Q: The target is a heavy-metal-associated domain-containing protein from Allomuricauda, possibly just one domain of it: MSFLSKNIVPDTRGRIFTTNAETMDDLAEIKRQLLKMKGIDDVTIDHKKYPKELVVRTNRMVSVENIQKEVGKLGFDILSKGIFAI

The starting binder is an antibody Fv: VH: QVQLQQSGAEVMKPGASVKISCKGTGYSSKAFVVEWVKQRPGHGLERIGEIIVRRGTTNYNEKFRGKATFTADKSSKTAYMQLSSLTSEDSAVYYCARIEHLIPGFGYWGQGTSVTVSS VL: DVLMTQTPLSLPVSLGDQASISCRSSQSLVNSNSNTYLEWYLQKPGQSPKLLIYKASNLESGVPDRFSGSGSGTDFTLKISRVEAEDLGVYYCFQLRNNIETFGGGTKLEIK

Modelled complex:
Amino acid sequence: MSFLSKNIVPDTRGRIFTTNAETMDDLAEIKRQLLKMKGIDDVTIDHKKYPKELVVRTNRMVSVENIQKEVGKLGFDILSKGIFAI
Amino acid sequence: QVQLQQSGAEVMKPGASVKISCKGTGYSSKAFVVEWVKQRPGHGLERIGEIIVRRGTTNYNEKFRGKATFTADKSSKTAYMQLSSLTSEDSAVYYCARIEHLIPGFGYWGQGTSVTVSS
Amino acid sequence: DVLMTQTPLSLPVSLGDQASISCRSSQSLVNSNSNTYLEWYLQKPGQSPKLLIYKASNLESGVPDRFSGSGSGTDFTLKISRVEAEDLGVYYCFQLRNNIETFGGGTKLEIK
């Protein structure tokens, strides 16, 4: 698969992920855990969409696998929706 | 309404162990991450670490590795912290805390548990 | 490690004064899109800490607008435009970058 399907590069648009976490508290916990990761610049949550979406912006290359692993520690899944956020 | 309820004050002898609890009520979170914070008189706030109650996954400030041990009971949304080999430097108020809604800050705090280690 | 240094350690004021509390980090906290994950907490005597400000400048719900936060990079300031008795206590800054979450040493706001 392509480099960009496996990695997030710095981009002001960010990368969209979907998650099976549904409550505001669990989405906030995902956000805080991601914000602690090296290279994560910002995380914004659209809790009004179904499924719930997060936009992850980075200041360096960050692997999608590492993001999935970090969210998995909370017992949730996160999946890349596409290469670029709209 | 959401709350974090901590166990009561403890008076301990040097070398003993103590286990304090933090129970969450009113939370809809499945993961239920709990942070632990130490406050010695005159020493400000110091993060000890966190536990993800759902998975039992822990993250410790390296300063407290070997001193603090986190455990949890998922069904009751209760986090525990055990402090081992107590010394006078462990005399402190210990707080549990959680994030609030979609903000990345600790908006919910327990009332604190005083641990006094007397010789 | 990110070291968080607060000044002053103690800030005596009269009610109605403006107060300014400084927090300095040993490393830059600013991200590429201007968000800065720096928080301010107030701990009143005998109480648990309370979140006042998140992302350097955003007031938590219920915090009076006489509080403001500013700064970027390594230097951050919390200001109180007119100190009230309920504002007295110890103020802490906090940061969460690079899996090293740390509090500043605290600034005690007290009556002169």

How does it sit?

A: All structures and binding effects here are computed, not measured. Residues are numbered sequentially along each chain, without an antibody scheme.

The Fv straddles the target helix running from Met24 to Lys36. Heavy-chain CDR-H1 hydrogen-bonds to target Asp26, CDR-H3 lies against the helix, and CDR-H2 reaches across to target Lys73, Leu74 and Gly75. Light-chain CDR-L3 meets target Leu35 and Lys36, while CDR-L1 hydrogen-bonds to Asp41 and Asp42 on a target strand. Each mutant is compared with its parent, the best design up to that point.

Q: Could light-chain Tyr37Val weaken the interaction with the target?

A: Yes, it is predicted to weaken it. In CDR-L1, the tyrosine rests against target Leu35 and hydrogen-bonds to Asp42. Valine, shorter and without a hydroxyl, keeps neither contact. Target Arg32 also trades its salt bridge with light-chain Glu39 for heavy-chain partners, so the cost may extend beyond this position. The parent stays.

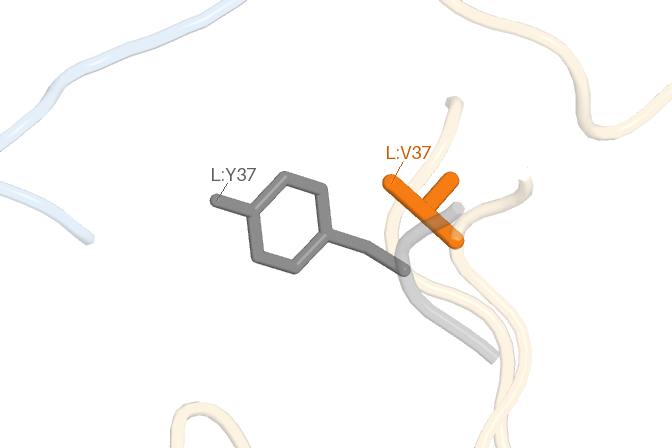
Light-chain Tyr37Val, with the old binder overlaid on the new pose, the old side chain gray and the new one orange; target residues, blue in these close-ups, are too distant to appear. The close-ups each come from a single predicted structure, whose polar contacts are dashed; a bond that most other predictions lack is treated as absent in the text.

Q: True or false: heavy-chain Tyr27Arg strengthens binding.

A: False; predicted binding gets much weaker. This CDR-H1 tyrosine only grazes target Asp25, and arginine finds no stable partner. That small change does not explain so large a drop. The ring may support the loop that holds target Asp26.

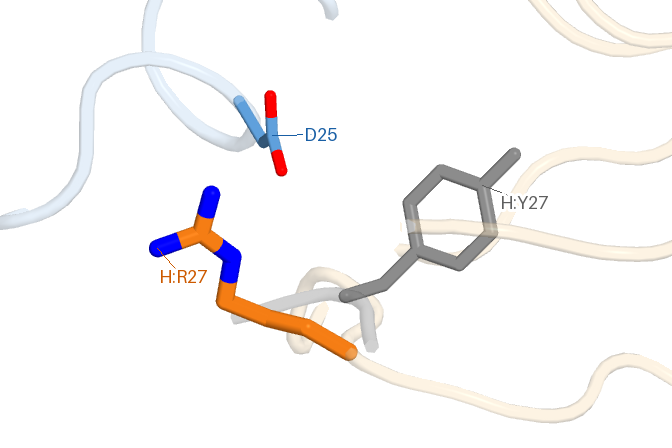
Heavy-chain Tyr27Arg beside target Asp25.

Q: Will the target be bound less tightly after heavy-chain His101Met?

A: Yes, less tightly in the model. Both side chains lie against target Met24 from CDR-H3, and some packing is even gained elsewhere, so the contacts leave the loss unexplained. The mutant is dropped.

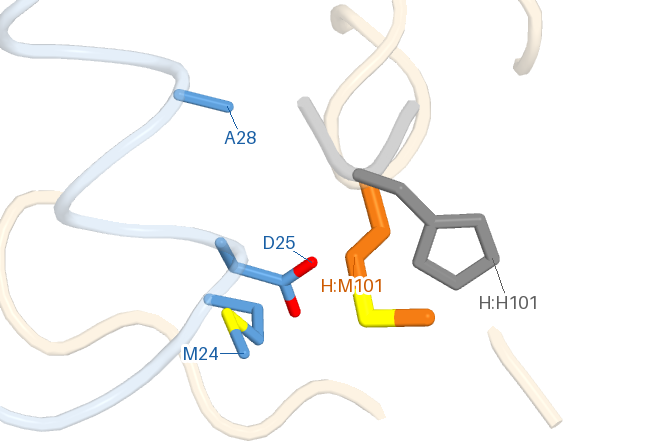
Heavy-chain His101Met with target Met24, Asp25 and Ala28.

Q: Does heavy-chain Arg54Ser weaken or strengthen the grip?

A: It is expected to weaken it. The CDR-H2 arginine lies against target Gly75 and hydrogen-bonds to its backbone, whereas serine merely brushes Leu74. Serine is probably too short to reach that loop. The light-chain Glu39 salt bridge to target Arg32 also disappears.

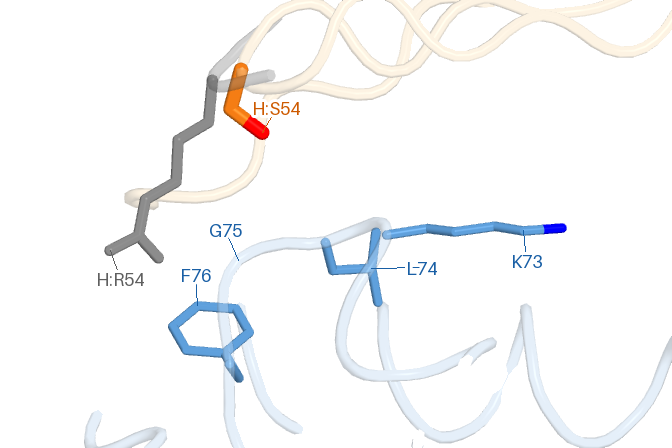
Heavy-chain Arg54Ser with target Lys73, Leu74, Gly75 and Phe76.

Q: Would the heavy-chain His101Ser mutant be preferred over the parent?

A: Yes, it is predicted to bind better and becomes the parent. Histidine's packing on target Met24 gives way to a hydrogen bond from serine to Asp25. Since methionine fares worse here, a small residue may simply fit better at the start of the helix.

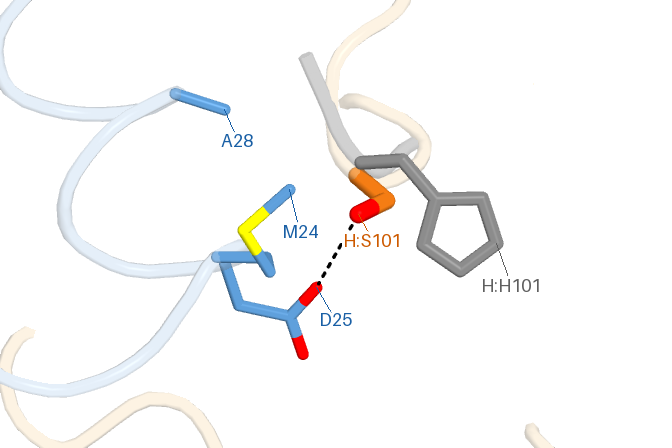
Heavy-chain His101Ser with target Met24, Asp25 and Ala28.

Q: How does light-chain Asn33Ser rate as a modification?

A: Most likely neutral for predicted binding. This CDR-L1 asparagine skims target Arg57, and serine skims Asp41 and Asp42. Light-chain Arg97 gains a hydrogen bond to the backbone of target Ile40, without evident benefit. Asn33 stays.

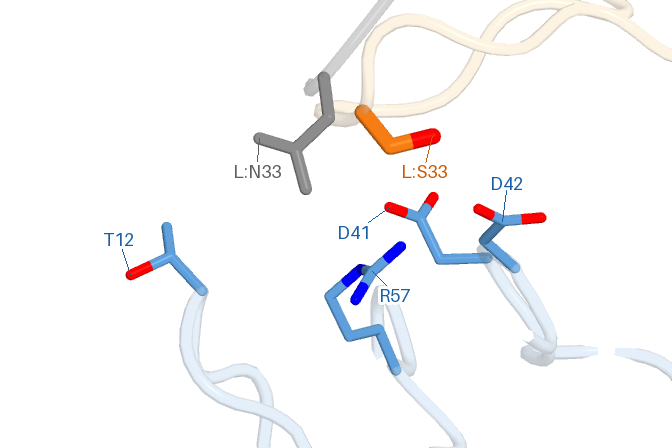
Light-chain Asn33Ser with target Thr12, Asp41, Asp42 and Arg57.

Q: Could heavy-chain Ile99Asn weaken the interaction?

A: Yes, the prediction is far worse. From CDR-H3, isoleucine fits against target Ala28, Glu29 and Arg32, in the middle of the helix. The mutant cannot be placed reliably, so its contacts are unknown. Charged side chains have hydrocarbon stems, and a polar amide probably suits that surface poorly.

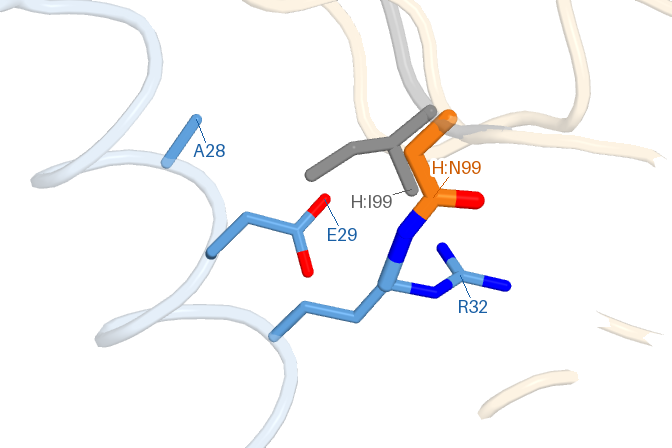
Heavy-chain Ile99Asn with target Ala28, Glu29 and Arg32.

Q: True or false: light-chain Leu96Trp strengthens binding.

A: True, modelled binding improves, and this mutant is the new parent. In CDR-L3, leucine touches target Leu35 and Lys36; tryptophan keeps both and extends to Arg32. Its broad ring plausibly covers more of the helix. Elsewhere, heavy-chain Arg54 gains target Phe76 and CDR-L1 gains contacts with Asp41. Hydrogen bonds from heavy-chain Pro104's backbone to target Arg32 and from light-chain Tyr37 to Asp42 are lost.

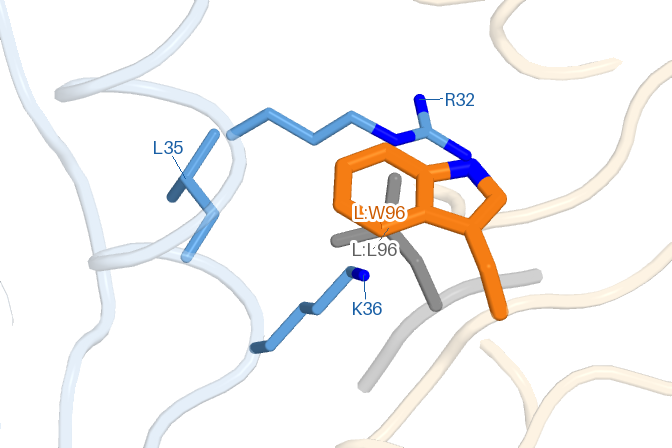
Light-chain Leu96Trp with target Arg32, Leu35 and Lys36.

Q: Will the target be bound less tightly after heavy-chain Val33Tyr?

A: Yes, far less tightly by prediction. Both residues sit against target Glu29 from CDR-H1, so the contacts offer no clear cause. A ring may be too bulky this close to the helix. Valine is kept.

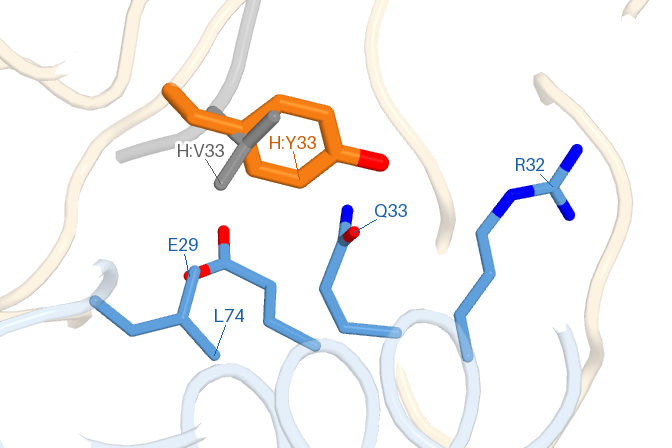
Heavy-chain Val33Tyr with target Glu29, Arg32, Gln33 and Leu74.

Q: Does heavy-chain Arg55Thr weaken or strengthen the grip?

A: It strengthens the computed grip and is carried forward. This CDR-H2 arginine touches target Gly75 and hydrogen-bonds to the backbone of Gly72. Threonine instead nestles against Lys73 and hydrogen-bonds to its backbone. A short polar group may suit this helix end, and removing a positive charge near a lysine could also help.

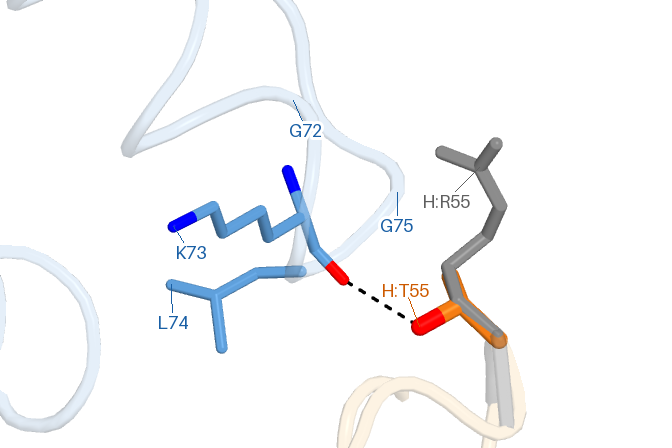
Heavy-chain Arg55Thr with target Gly72, Lys73, Leu74 and Gly75.

Q: Would the heavy-chain Ile52Thr mutant be preferred over the parent?

A: No; neither is predicted to bind better, so the parent stays. The CDR-H2 isoleucine covers target Lys73 and Leu74, and threonine keeps only Leu74. Heavy-chain Thr57 gains a hydrogen bond to the backbone of target Lys73, while heavy-chain Arg98 loses a salt bridge with Glu29. These changes may offset each other.

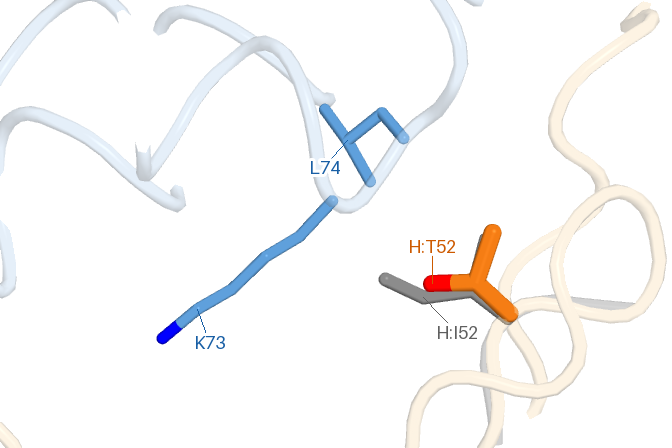
Heavy-chain Ile52Thr with target Lys73 and Leu74.

Q: How does heavy-chain Ala31Gly rate?

A: Most likely harmful to predicted binding. The backbone hydrogen bond from this CDR-H1 position to target Asp26 survives, but the methyl group resting on Leu74 is gone. That small hydrophobic contact seems to matter, and glycine may also loosen the loop.

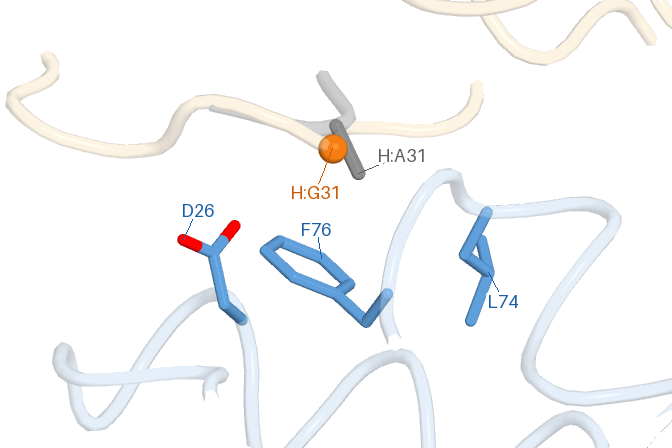
Heavy-chain Ala31Gly with target Asp26, Leu74 and Phe76.

Q: Could heavy-chain Ser101Gly weaken the interaction?

A: Unlikely; it is expected to stay similar, and serine is retained. In the current parent, serine only brushes target Met24, Asp25 and Ala28, and glycine brushes the latter two. This suggests that serine's earlier advantage owes more to its size than to its hydrogen bond.

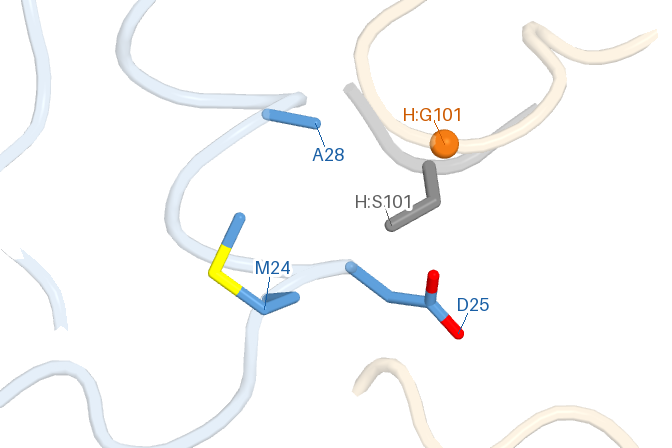
Heavy-chain Ser101Gly with target Met24, Asp25 and Ala28.

Q: True or false: light-chain Phe94Tyr strengthens binding.

A: False; modelled binding is essentially unchanged. Either ring makes only glancing contact with target Arg32 from CDR-L3, and the added hydroxyl finds no partner on the target. Phenylalanine stays.

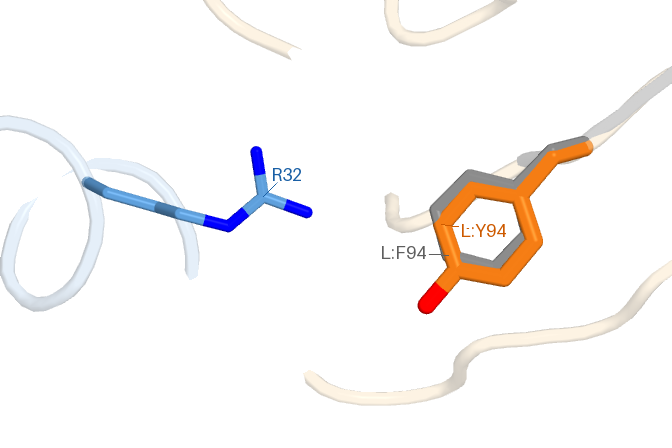
Light-chain Phe94Tyr beside target Arg32.

Q: Will the target be bound less tightly after light-chain Asn98Gln?

A: No, about as tightly in the prediction. The CDR-L3 asparagine hardly reaches target Lys36, and glutamine makes no lasting contact, so there seems little to lose. The parent is unchanged.

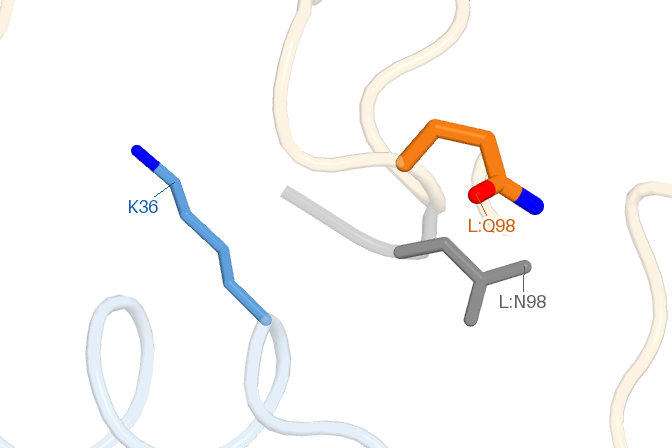
Light-chain Asn98Gln beside target Lys36.

Q: Does heavy-chain Arg54Ile weaken or strengthen the grip?

A: It is predicted to weaken it. Arginine now lies against target Gly75 and Phe76 and still hydrogen-bonds to the Gly75 backbone. Isoleucine just grazes Leu74 and Gly75. With both a small polar and a hydrophobic replacement faring worse, the position seems to need arginine's reach and hydrogen-bond donors.

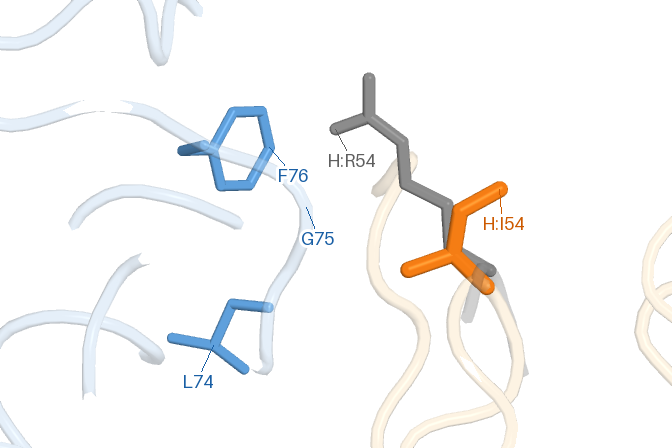
Heavy-chain Arg54Ile with target Leu74, Gly75 and Phe76.

Q: Would the heavy-chain Arg98Pro mutant be preferred over the parent?

A: No, the parent is predicted to bind far better. Arginine, at the base of CDR-H3, forms a salt bridge with target Glu29, while proline makes no stable target contact. Heavy-chain Ala31 also loses target Asp26, Ile99 loses Ala28, and Phe106 loses Arg32. The Ile52Thr mutant loses the same salt bridge without a net cost, so proline probably does further harm by distorting the loop.

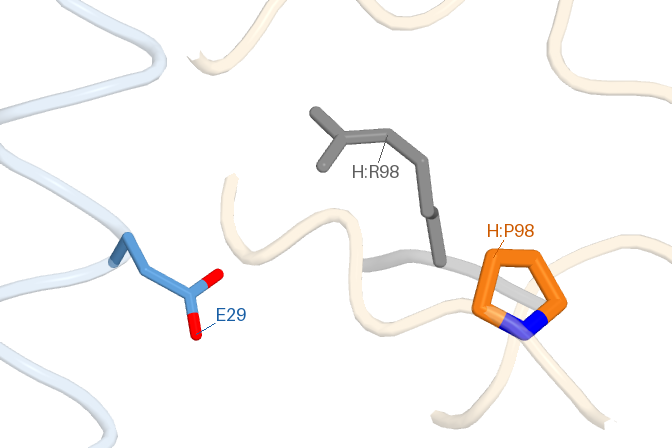
Heavy-chain Arg98Pro beside target Glu29.

Q: Which design is best overall?

A: The one combining heavy-chain His101Ser/Arg55Thr with light-chain Leu96Trp. It is predicted to bind far better than the starting design, and its interface is modelled with confidence.

Final sequence: VH: QVQLQQSGAEVMKPGASVKISCKGTGYSSKAFVVEWVKQRPGHGLERIGEIIVRTGTTNYNEKFRGKATFTADKSSKTAYMQLSSLTSEDSAVYYCARIESLIPGFGYWGQGTSVTVSS VL: DVLMTQTPLSLPVSLGDQASISCRSSQSLVNSNSNTYLEWYLQKPGQSPKLLIYKASNLESGVPDRFSGSGSGTDFTLKISRVEAEDLGVYYCFQWRNNIETFGGGTKLEIK

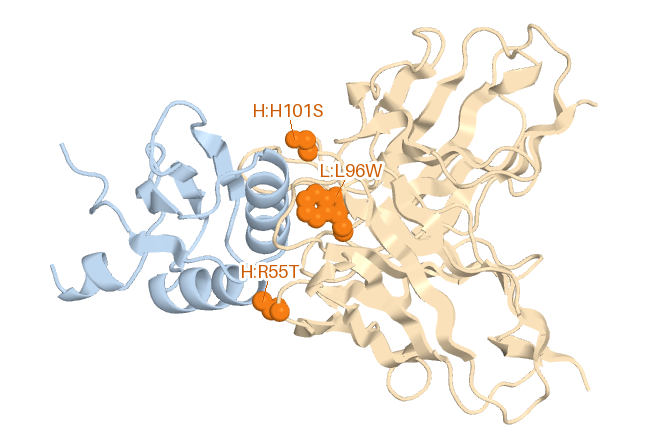
The final complex, with the target pale blue, the binder pale orange and the side chains that differ from the start as orange spheres.

Q: What does this target want from a binder?

A: The predictions favor close hydrophobic packing along its Met24 to Lys36 helix: isoleucine at heavy-chain 99, compact valine at heavy-chain 33, and broad rings at light-chain 96 and 37. Where the helix begins, heavy-chain 101 does best small, as serine or glycine.

Polar partners surround that packing. In the final model, heavy-chain Arg98 pairs with target Glu29, heavy-chain Glu50 with Lys36, and light-chain Glu101 with Arg32 and Lys36. CDR-H1 hydrogen-bonds to target Asp26, and CDR-L1 to Asp41 and Asp42, though most of these contacts are not tested individually.

Around target Lys73 to Phe76, the predictions favor alanine's methyl at heavy-chain 31, a long arginine at 54 and a short threonine at 55. Heavy-chain 52 and light-chain 33, 94 and 98 tolerate the substitutions tried.

They disfavor trimming heavy-chain Ala31, heavy-chain Arg54 or light-chain Tyr37. The largest predicted losses are all in the heavy chain: asparagine at 99, a bulky ring at 33, proline at 98, and arginine in place of Tyr27, even though that tyrosine scarcely meets the target.